# Editing a nanobody against a bacterial DUF732 domain-containing protein

Our target is a bacterial DUF732 domain-containing protein: MAFLSLGFAAGDAAAQQRVTVRLQPVVYQGTNSSVISLVQSTNQLLAQCHNTGTMNVRGAQQIVRSAERLAQTLIARGLEDQDMPAVRDSVQYLWLAQYNCP

Our starting nanobody, numbered sequentially like the target: QVQLVESGGGVVQTGDSLMLSCTVSGHIGFFLVFGWFRQTPRKQREFVAAILSTGSGAIYGNSVKGRFTVSRDNAKNMVYLRMNSLKPEDTAVYFCAVGRLDIGGVGDSSGYDYWGQGTQVTVSS

Modelled complex:
């Protein structure tokens, strides 16, 4: 499934406050199973948002809470440089998706 | 305990720019939302802008987008609101606020747990 970074800004006068909204899936190439699971769940919601214009807001909030716990664990284990970017991207992409997917 | 202190307000002319600062101290969570709201005597508090604690992910109210920029300095615990092309209707008391991230609730003032005392911005014709 391809995300198009340009498509949503062109056709809907009410849809976008900023062109910087990311429509691409979160990328994670590491091996931490909790991070993999978080990214997979996040990308399912981002794909729902892209394909349908809606998103499970309760599910997104649950992912954010899980990301918060995982971030604390990564910091405690000294792994924040390796895995934290994907955790932060997951939260940020869901945060920005709320514009497009009420 | 969290404290927020706004600064940078003042009297300016139509078309001017102004930057507000918010100093944040204390700690309430890992993923936070920092918001700017404004209040005039006749209206309820209006959402202006918000930014995620990661320093990215800015969201703007419709009346200010394209003119205002919210940003965060992660190292200094500062949140900024740069206001360009100011108009008389931007005259208000501006408040900085912080809350835990709540997807879908960014523009709702009830989602923010701590508030500053406000700084006055007055834009003359």
């Amino acid at each position: 499934m391809a995300f198009l970074s340009l498509g949503f800004a062109a056709g809907d006068a009410a849809a976008q406050q900023r062109v910087t909204v990311r429509l691409q899936p979160v990328v994670y190439q590491g091996t931490n199973s909790s991070v993999i699971s978080l990214v997979q769940s996040t990308n399912q919601l981002l794909a729902q948002c892209h394909n349908t214009g809606t998103m499970n807001v309760r599910g997104a909030q649950q992912i954010v809470r899980s990301a918060e716990r995982l971030a604390q664990t990564l910091i405690a284990r000294g792994l924040e440089d390796q895995d934290m970017p994907a955790v932060r991207d997951s939260v940020q992409y869901l945060w920005l998706a709320q514009y497009n997917c009420p | 305990q969290v404290q927020l202190v706004e600064s940078g307000g003042g009297v300016v002319q139509t078309g001017d720019s102004l930057m507000l600062s918010c100093t944040v101290s204390g700690h309430i969570g890992f993923f936070l939302v920092f918001g700017w709201f404004r209040q005039t005597p006749r209206k309820q508090r209006e959402f202006v802008a918000a930014i995620l604690s990661t320093g990215s992910g800015a969201i703007y109210g419709n009346s200010v987008k394209g003119r205002f920029t919210v940003s965060r300095d992660n190292a200094k615990n500062m949140v900024y609101l740069r206001m360009n092309s100011l108009k008389p209707e931007d005259t208000a008391v501006y408040f900085c606020a912080v809350g835990r991230l709540d997807i879908g609730g960014v523009g709702d003032s009830s989602g923010y747990d701590y508030w500053g005392q406000g700084t006055q911005v007055t834009v003359s014709s």

Every structure and binding effect we discuss is computed, not measured.

## Gly29→Thr and Leu101→Val

We begin with the binder's Gly29, which grazes target Glu68, and Leu101, which rests against target Val64 and Trp95. Changing both gives a design that ranks better and becomes the baseline.

Thr29 finds no lasting contact. Val101 keeps leucine's contacts, including backbone hydrogen bonds to Gln61 and Arg65, and adds Val91. Its compact shape may suit this hydrophobic patch, though either edit could be responsible.

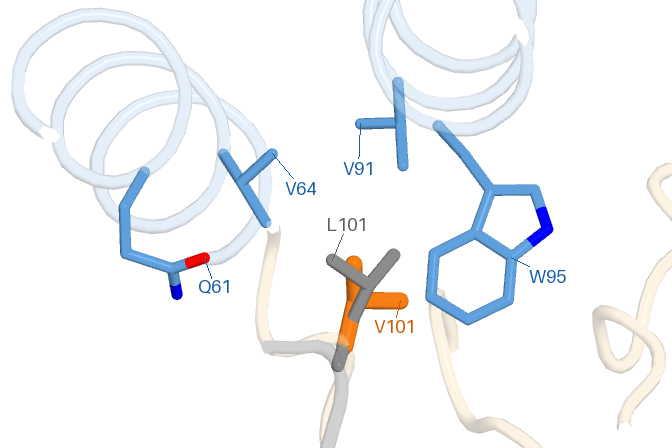
Leu101→Val beside Gln61, Val64, Val91 and Trp95, with the old side chain gray, the new one orange and target residues blue. Dashes in these pictures mark polar contacts in a single prediction; the text follows the consensus of the predictions, so the two can differ.

## Phe30→Ile and Phe31→Lys

In the binder's CDR1, Phe30 touches target Ile75 and Met84, while Phe31 lies among Ala67, Glu68, Ala71, Val87, Arg88 and Val91. This pair of edits is predicted to be strongly deleterious.

No reliable complex emerges. Putting lysine's charge into a largely nonpolar pocket is a plausible cause.

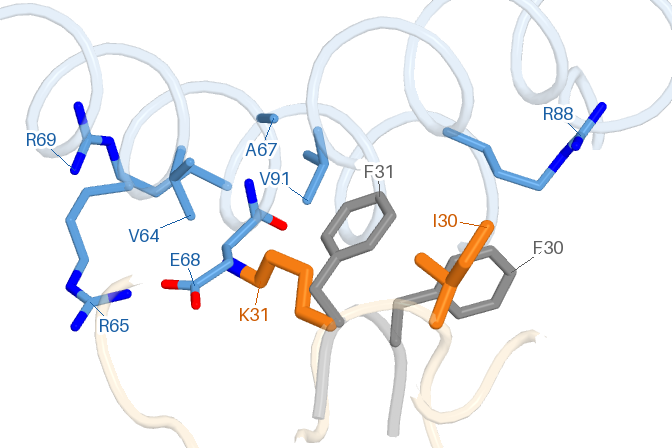
Phe30→Ile and Phe31→Lys overlaid on the baseline pose, near target Glu68, Arg88 and Val91.

## Phe31→Leu, Val33→Ile and Leu52→Ala

Binder Phe31 occupies that pocket, Val33 touches target Trp95, and Leu52 meets both Gln92 and Trp95. With all three changed, the design ranks far worse.

Its placement is uncertain. The replacements are all nonpolar, so size and shape probably matter too.

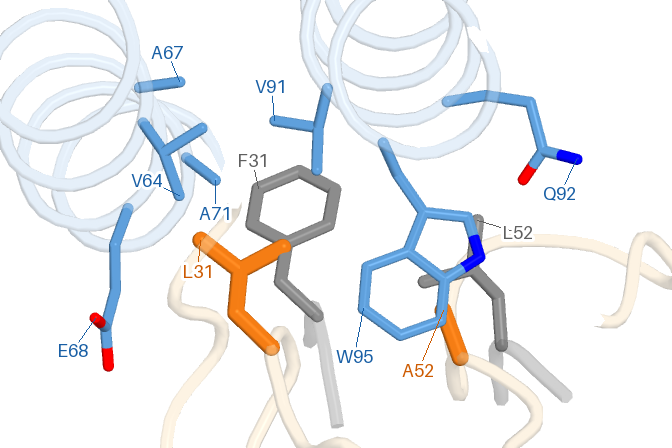
Phe31→Leu and Leu52→Ala near target Ala71, Val91, Gln92 and Trp95.

## Leu52→Trp and Arg100→Pro

Binder Leu52 sits against target Gln92 and Trp95. Arg100 forms a salt bridge with target Glu68, but also lies against the like-charged Arg65. We expect a much weaker binder from these edits.

The prediction settles on no dependable arrangement. Tryptophan may crowd the helix, or proline may distort CDR3.

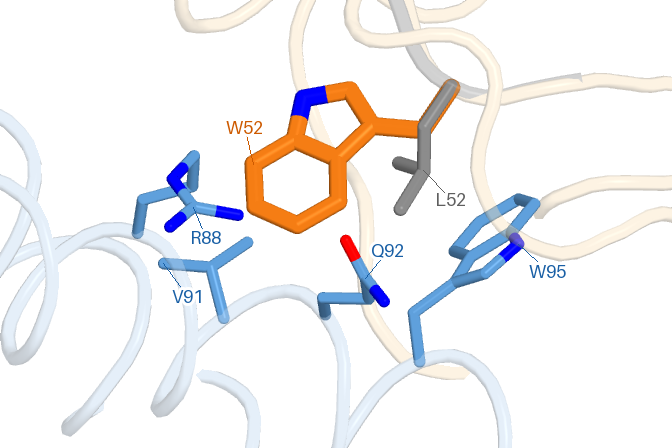
Leu52→Trp overlaid on the baseline pose, near target Val91, Gln92 and Trp95.

## Ser56→Pro, Gly57→Asp and Ile103→Phe

Binder Ser56 hydrogen-bonds to target Gln92, Gly57 skims Trp95 and Leu96, and Ile103 contacts Ala60, Gln61, Val64, Leu94 and Trp95. Together the edits are predicted to be beneficial, and all three enter the baseline.

The binder repositions. Pro56 only brushes Gln92, Asp57 meets Leu96, and Phe103 gives up Trp95 and a backbone hydrogen bond to Gln61 while reaching Met55 and Gln98. The larger ring may fill the space between helices more fully.

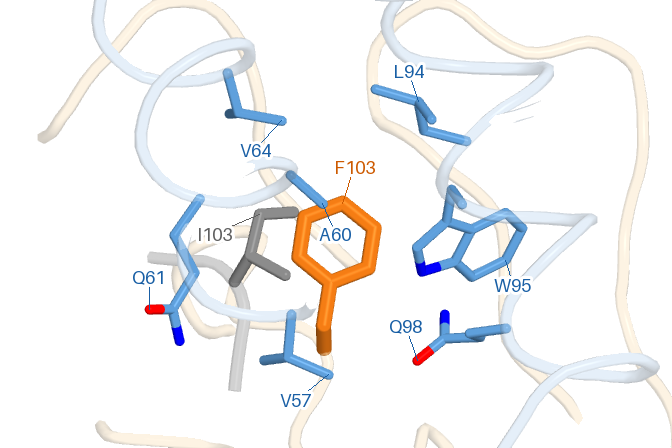
Ile103→Phe among target Ala60, Gln61, Val64, Leu94 and Gln98.

## Phe30→Val and Phe31→Asn

Back in CDR1, Phe30 now covers target Ala71, Ile75 and Met84, and Phe31 reaches Val87, Arg88 and Val91. The edited design ranks far worse.

In an altered pose, Val30 merely grazes Ala71, while Asn31 touches Val64 and hydrogen-bonds to Glu68. That bond apparently cannot repay the lost hydrophobic burial.

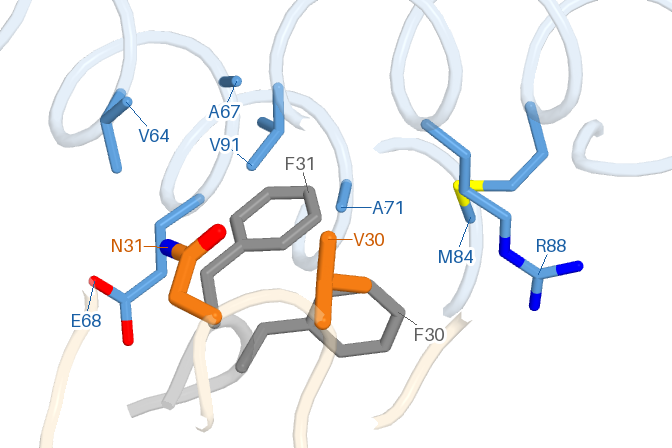
Phe30→Val and Phe31→Asn near target Glu68, Ala71, Met84 and Val91.

## Phe31→Glu and Asp57→His

Here binder Phe31 starts in its pocket beside target Glu68, and Asp57 against target Leu96. The predicted effect is strongly deleterious.

The binder moves, with His57 still on Leu96 and Glu31 retaining only Val91. Phe30 slides toward the vacated site, leaving Ile75. A carboxylate probably suits this nonpolar pocket poorly.

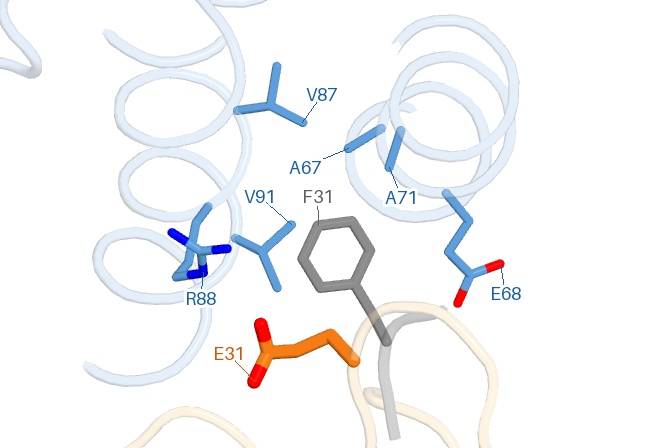
Phe31→Glu near target Ala67, Glu68, Val87 and Val91.

## Asp57→Gly, Arg100→Glu and Gly107→Leu

Binder Asp57 touches target Leu96, Arg100 pairs with Glu68, and Gly107 has no regular partner. This design ranks about the same, so the baseline stands.

Gly57 skims Gln92 and Trp95, and neither Glu100 nor Leu107 engages the target. The salt bridge looks dispensable, although new binder hydrogen bonds to Gln61 and Gln98 may compensate.

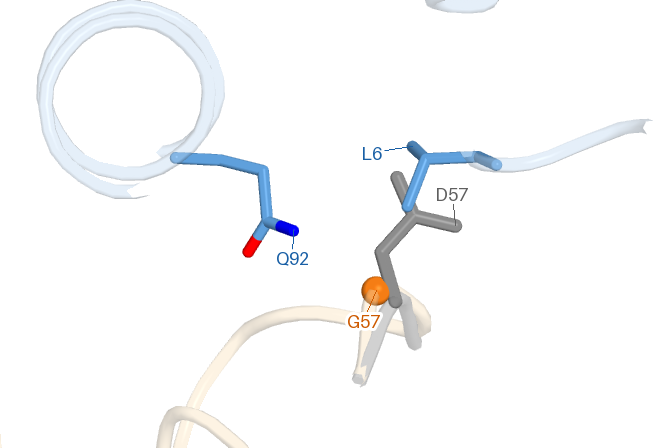
Asp57→Gly near target Leu6 and Gln92, with the old binder overlaid on the new pose.

## Thr54→Asp and Phe103→Leu

Binder Thr54 leans on target Arg88, while Phe103 stretches from Met55 to Gln98. The result is expected to be a weaker binder.

Notice that Asp54 gains a salt bridge to Arg88. Leu103, however, loses Met55 and Gln98 while picking up Trp95. Perhaps the ring's reach is worth more than an ion pair, which must compete with water.

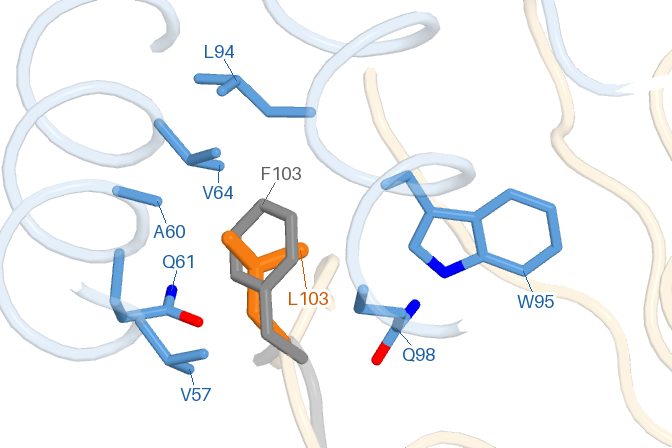
Phe103→Leu among target Ala60, Val64, Leu94, Trp95 and Gln98.

## Phe31→Ile and Val101→Gly

Binder Phe31 nestles against target Val87 and Val91, and Val101 against Val64. Editing both ranks far worse.

We get no trustworthy complex. Isoleucine may fit the pocket badly, and glycine removes a side chain while probably loosening CDR3.

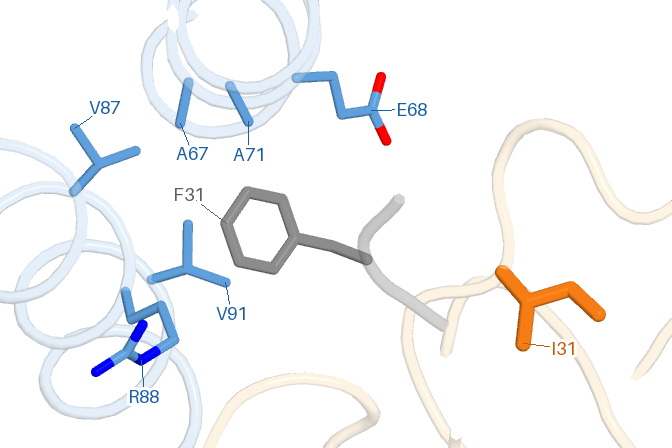
Phe31→Ile overlaid on the baseline pose, near target Ala67, Val87 and Val91.

## Leu52→Phe and Asp57→Glu

In CDR2, Leu52 contacts target Val91, Gln92 and Trp95, and Asp57 contacts Leu96. Lengthening both is predicted to be deleterious.

Each replacement keeps the same partners, while binder Ile59 loses Leu96 and other contacts appear elsewhere. These changes offer no clear explanation.

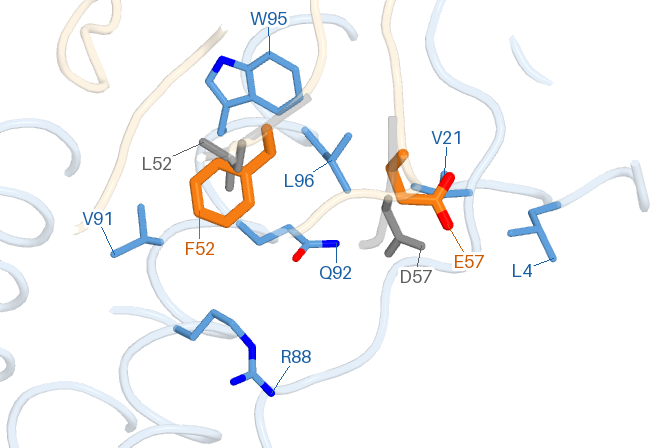
Leu52→Phe and Asp57→Glu near target Val91, Gln92, Trp95 and Leu96.

## Phe31→Arg, Ala50→Met and Leu52→Met

Binder Ala50 and Leu52 both touch target Trp95, and Phe31 lies against Arg88 and Val91. This combination is expected to bind much more weakly.

Its docking is unresolved. Arg31 might repel target Arg88, and the methionines might crowd Trp95.

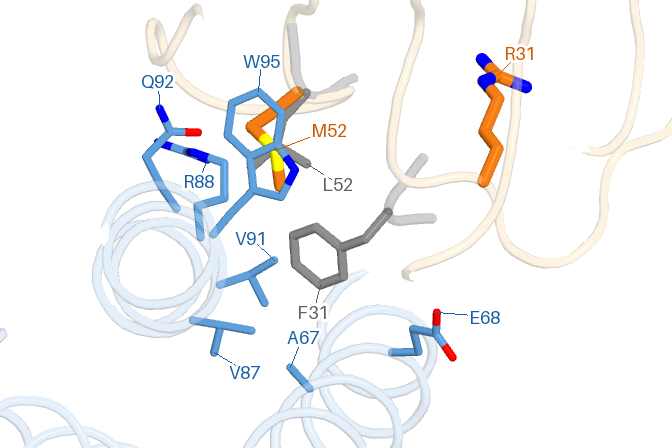
Phe31→Arg and Leu52→Met overlaid on the baseline pose, near target Arg88, Val91 and Trp95.

## Phe30→Asp and Gly105→Ser

Binder Phe30 covers target Ala71, Ile75 and Met84, whereas Gly105 just brushes Gln98. The design ranks worse.

The binder settles differently, with Asp30 only grazing Met84 and Arg88, and Ser105 free of the target. Uncovering the hydrophobic patch is the likely cost.

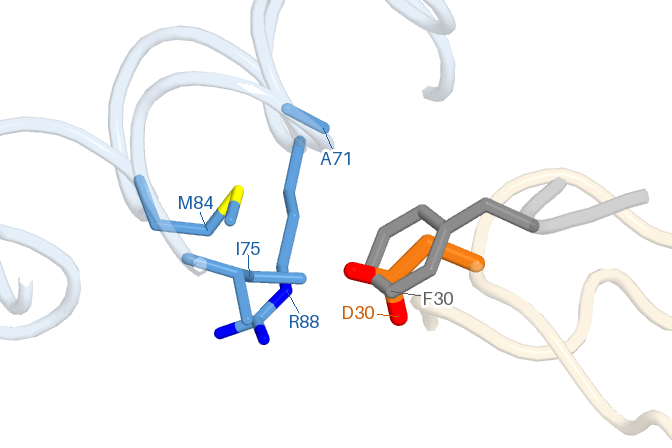
Phe30→Asp near target Ala71, Ile75, Met84 and Arg88.

## Pro56→Ser and Arg100→Ile

Binder Pro56 lightly touches target Gln92, and Arg100 sits by Arg65 and Glu68. The edits are predicted to be neutral, and we keep the baseline.

Ser56 makes the same light touch, while Ile100 makes no persistent contact. Arginine's attraction to Glu68 may be offset by repulsion from Arg65.

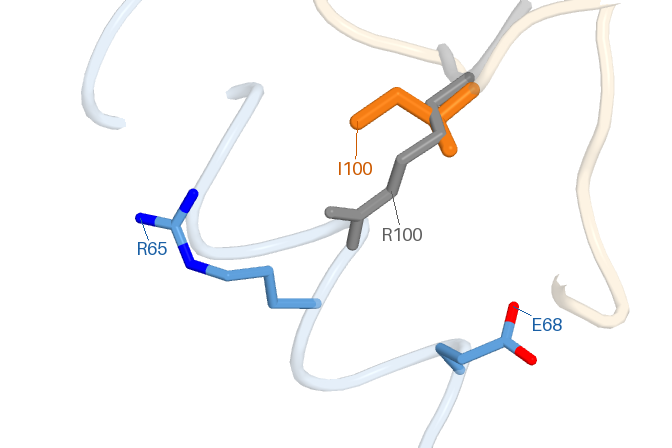
Arg100→Ile near target Arg65 and Glu68.

## Leu32→Ala and Gly104→Ser

Binder Leu32 has no stable contact with the target, and Gly104 skims its Gln98. This design is expected to be a stronger binder and becomes the baseline.

Neither new residue engages the target, though Pro56 now rests on Gln92. The contacts explain little, so an effect on loop shape is only a guess.

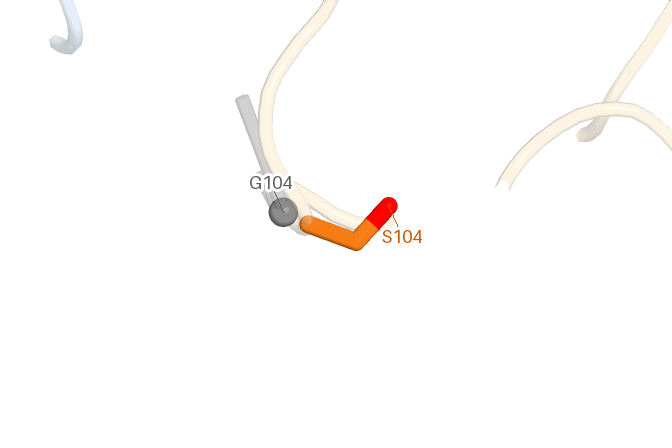
Gly104→Ser, with no target residue close enough to draw.

## Thr54→Tyr, Asp57→Asn and Val101→Met

Binder Thr54 touches target Arg88, Asp57 touches Leu96 and hydrogen-bonds to Gln92, and Val101 meets Val64. The three edits together rank far worse.

Yet Tyr54 hydrogen-bonds to the backbone of Arg88 and Gln92, Asn57 keeps its partners, and Met101 adds Val91 and Trp95. Binder Thr29, Leu52 and Pro56 lose contacts, so the added bulk may disturb the surrounding fit.

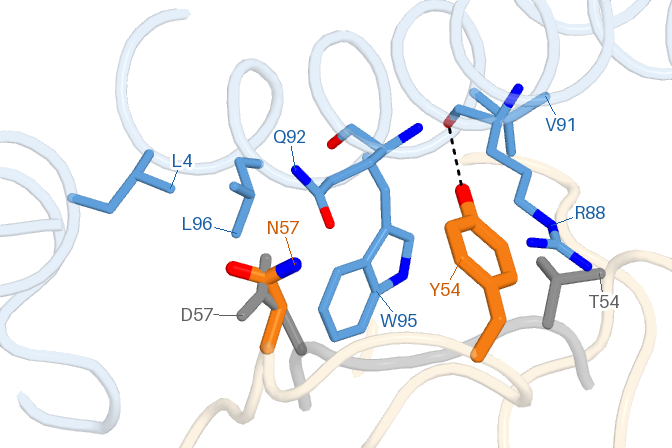
Thr54→Tyr and Asp57→Asn near target Arg88, Gln92 and Leu96.

## Gly55→Tyr, Pro56→Lys and Asp102→Ala

Binder Gly55 grazes target Gln92, Pro56 rests on it, and Asp102 makes a backbone hydrogen bond to Gln61. We expect a weaker binder here.

Tyr55 and Lys56 find no steady partners, Ala102 only brushes Trp95 and Gln98, and Asp57 leaves Leu96. Losing glycine and proline may reshape the CDR2 turn, but the missing Gln61 bond could also matter.

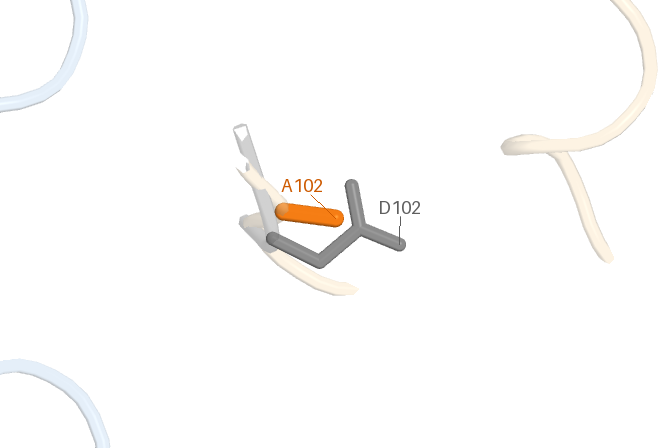
Asp102→Ala, with the old binder overlaid on the new pose and no target residue close enough to draw.

## What the target wants

The best design carries Gly29→Thr, Leu32→Ala, Ser56→Pro, Gly57→Asp, Leu101→Val, Ile103→Phe and Gly104→Ser. It ranks far better than the start, with a confidently predicted interface.

Its sequence is: QVQLVESGGGVVQTGDSLMLSCTVSGHITFFAVFGWFRQTPRKQREFVAAILSTGPDAIYGNSVKGRFTVSRDNAKNMVYLRMNSLKPEDTAVYFCAVGRVDFSGVGDSSGYDYWGQGTQVTVSS

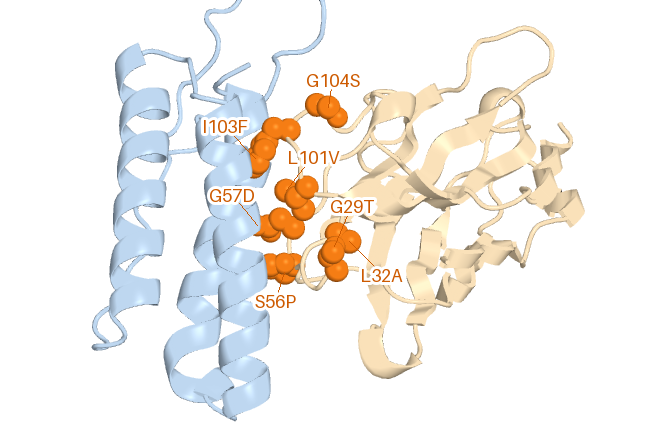
The final complex, with the target pale blue, the binder pale orange and side chains that differ from the start as orange spheres.

The predictions favor hydrophobic side chains fitted closely to the target's helices. In the binder, that means Phe30 over target Ala71, Ile75 and Met84, Phe31 against Val87 and Val91, Val101 on Val64, and Phe103 reaching Met55 and Leu94. Target Trp95 is surrounded by small and medium nonpolar residues: the binder's Val33, Ala50, Leu52, Ile59 and Val106.

Polar contacts run from binder Asp57 to target Gln92 and from Asp102 to Gln61. Position 100 appears not to need its charge, tolerating glutamate and isoleucine.

Above all, the predictions argue against replacing Phe31, since every design that does so ranks far worse. They also disfavor shrinking Phe30 or Phe103 and adding bulk at positions 52 and 54, even when new contacts appear. Because edits always come in groups, each single-position preference remains an inference.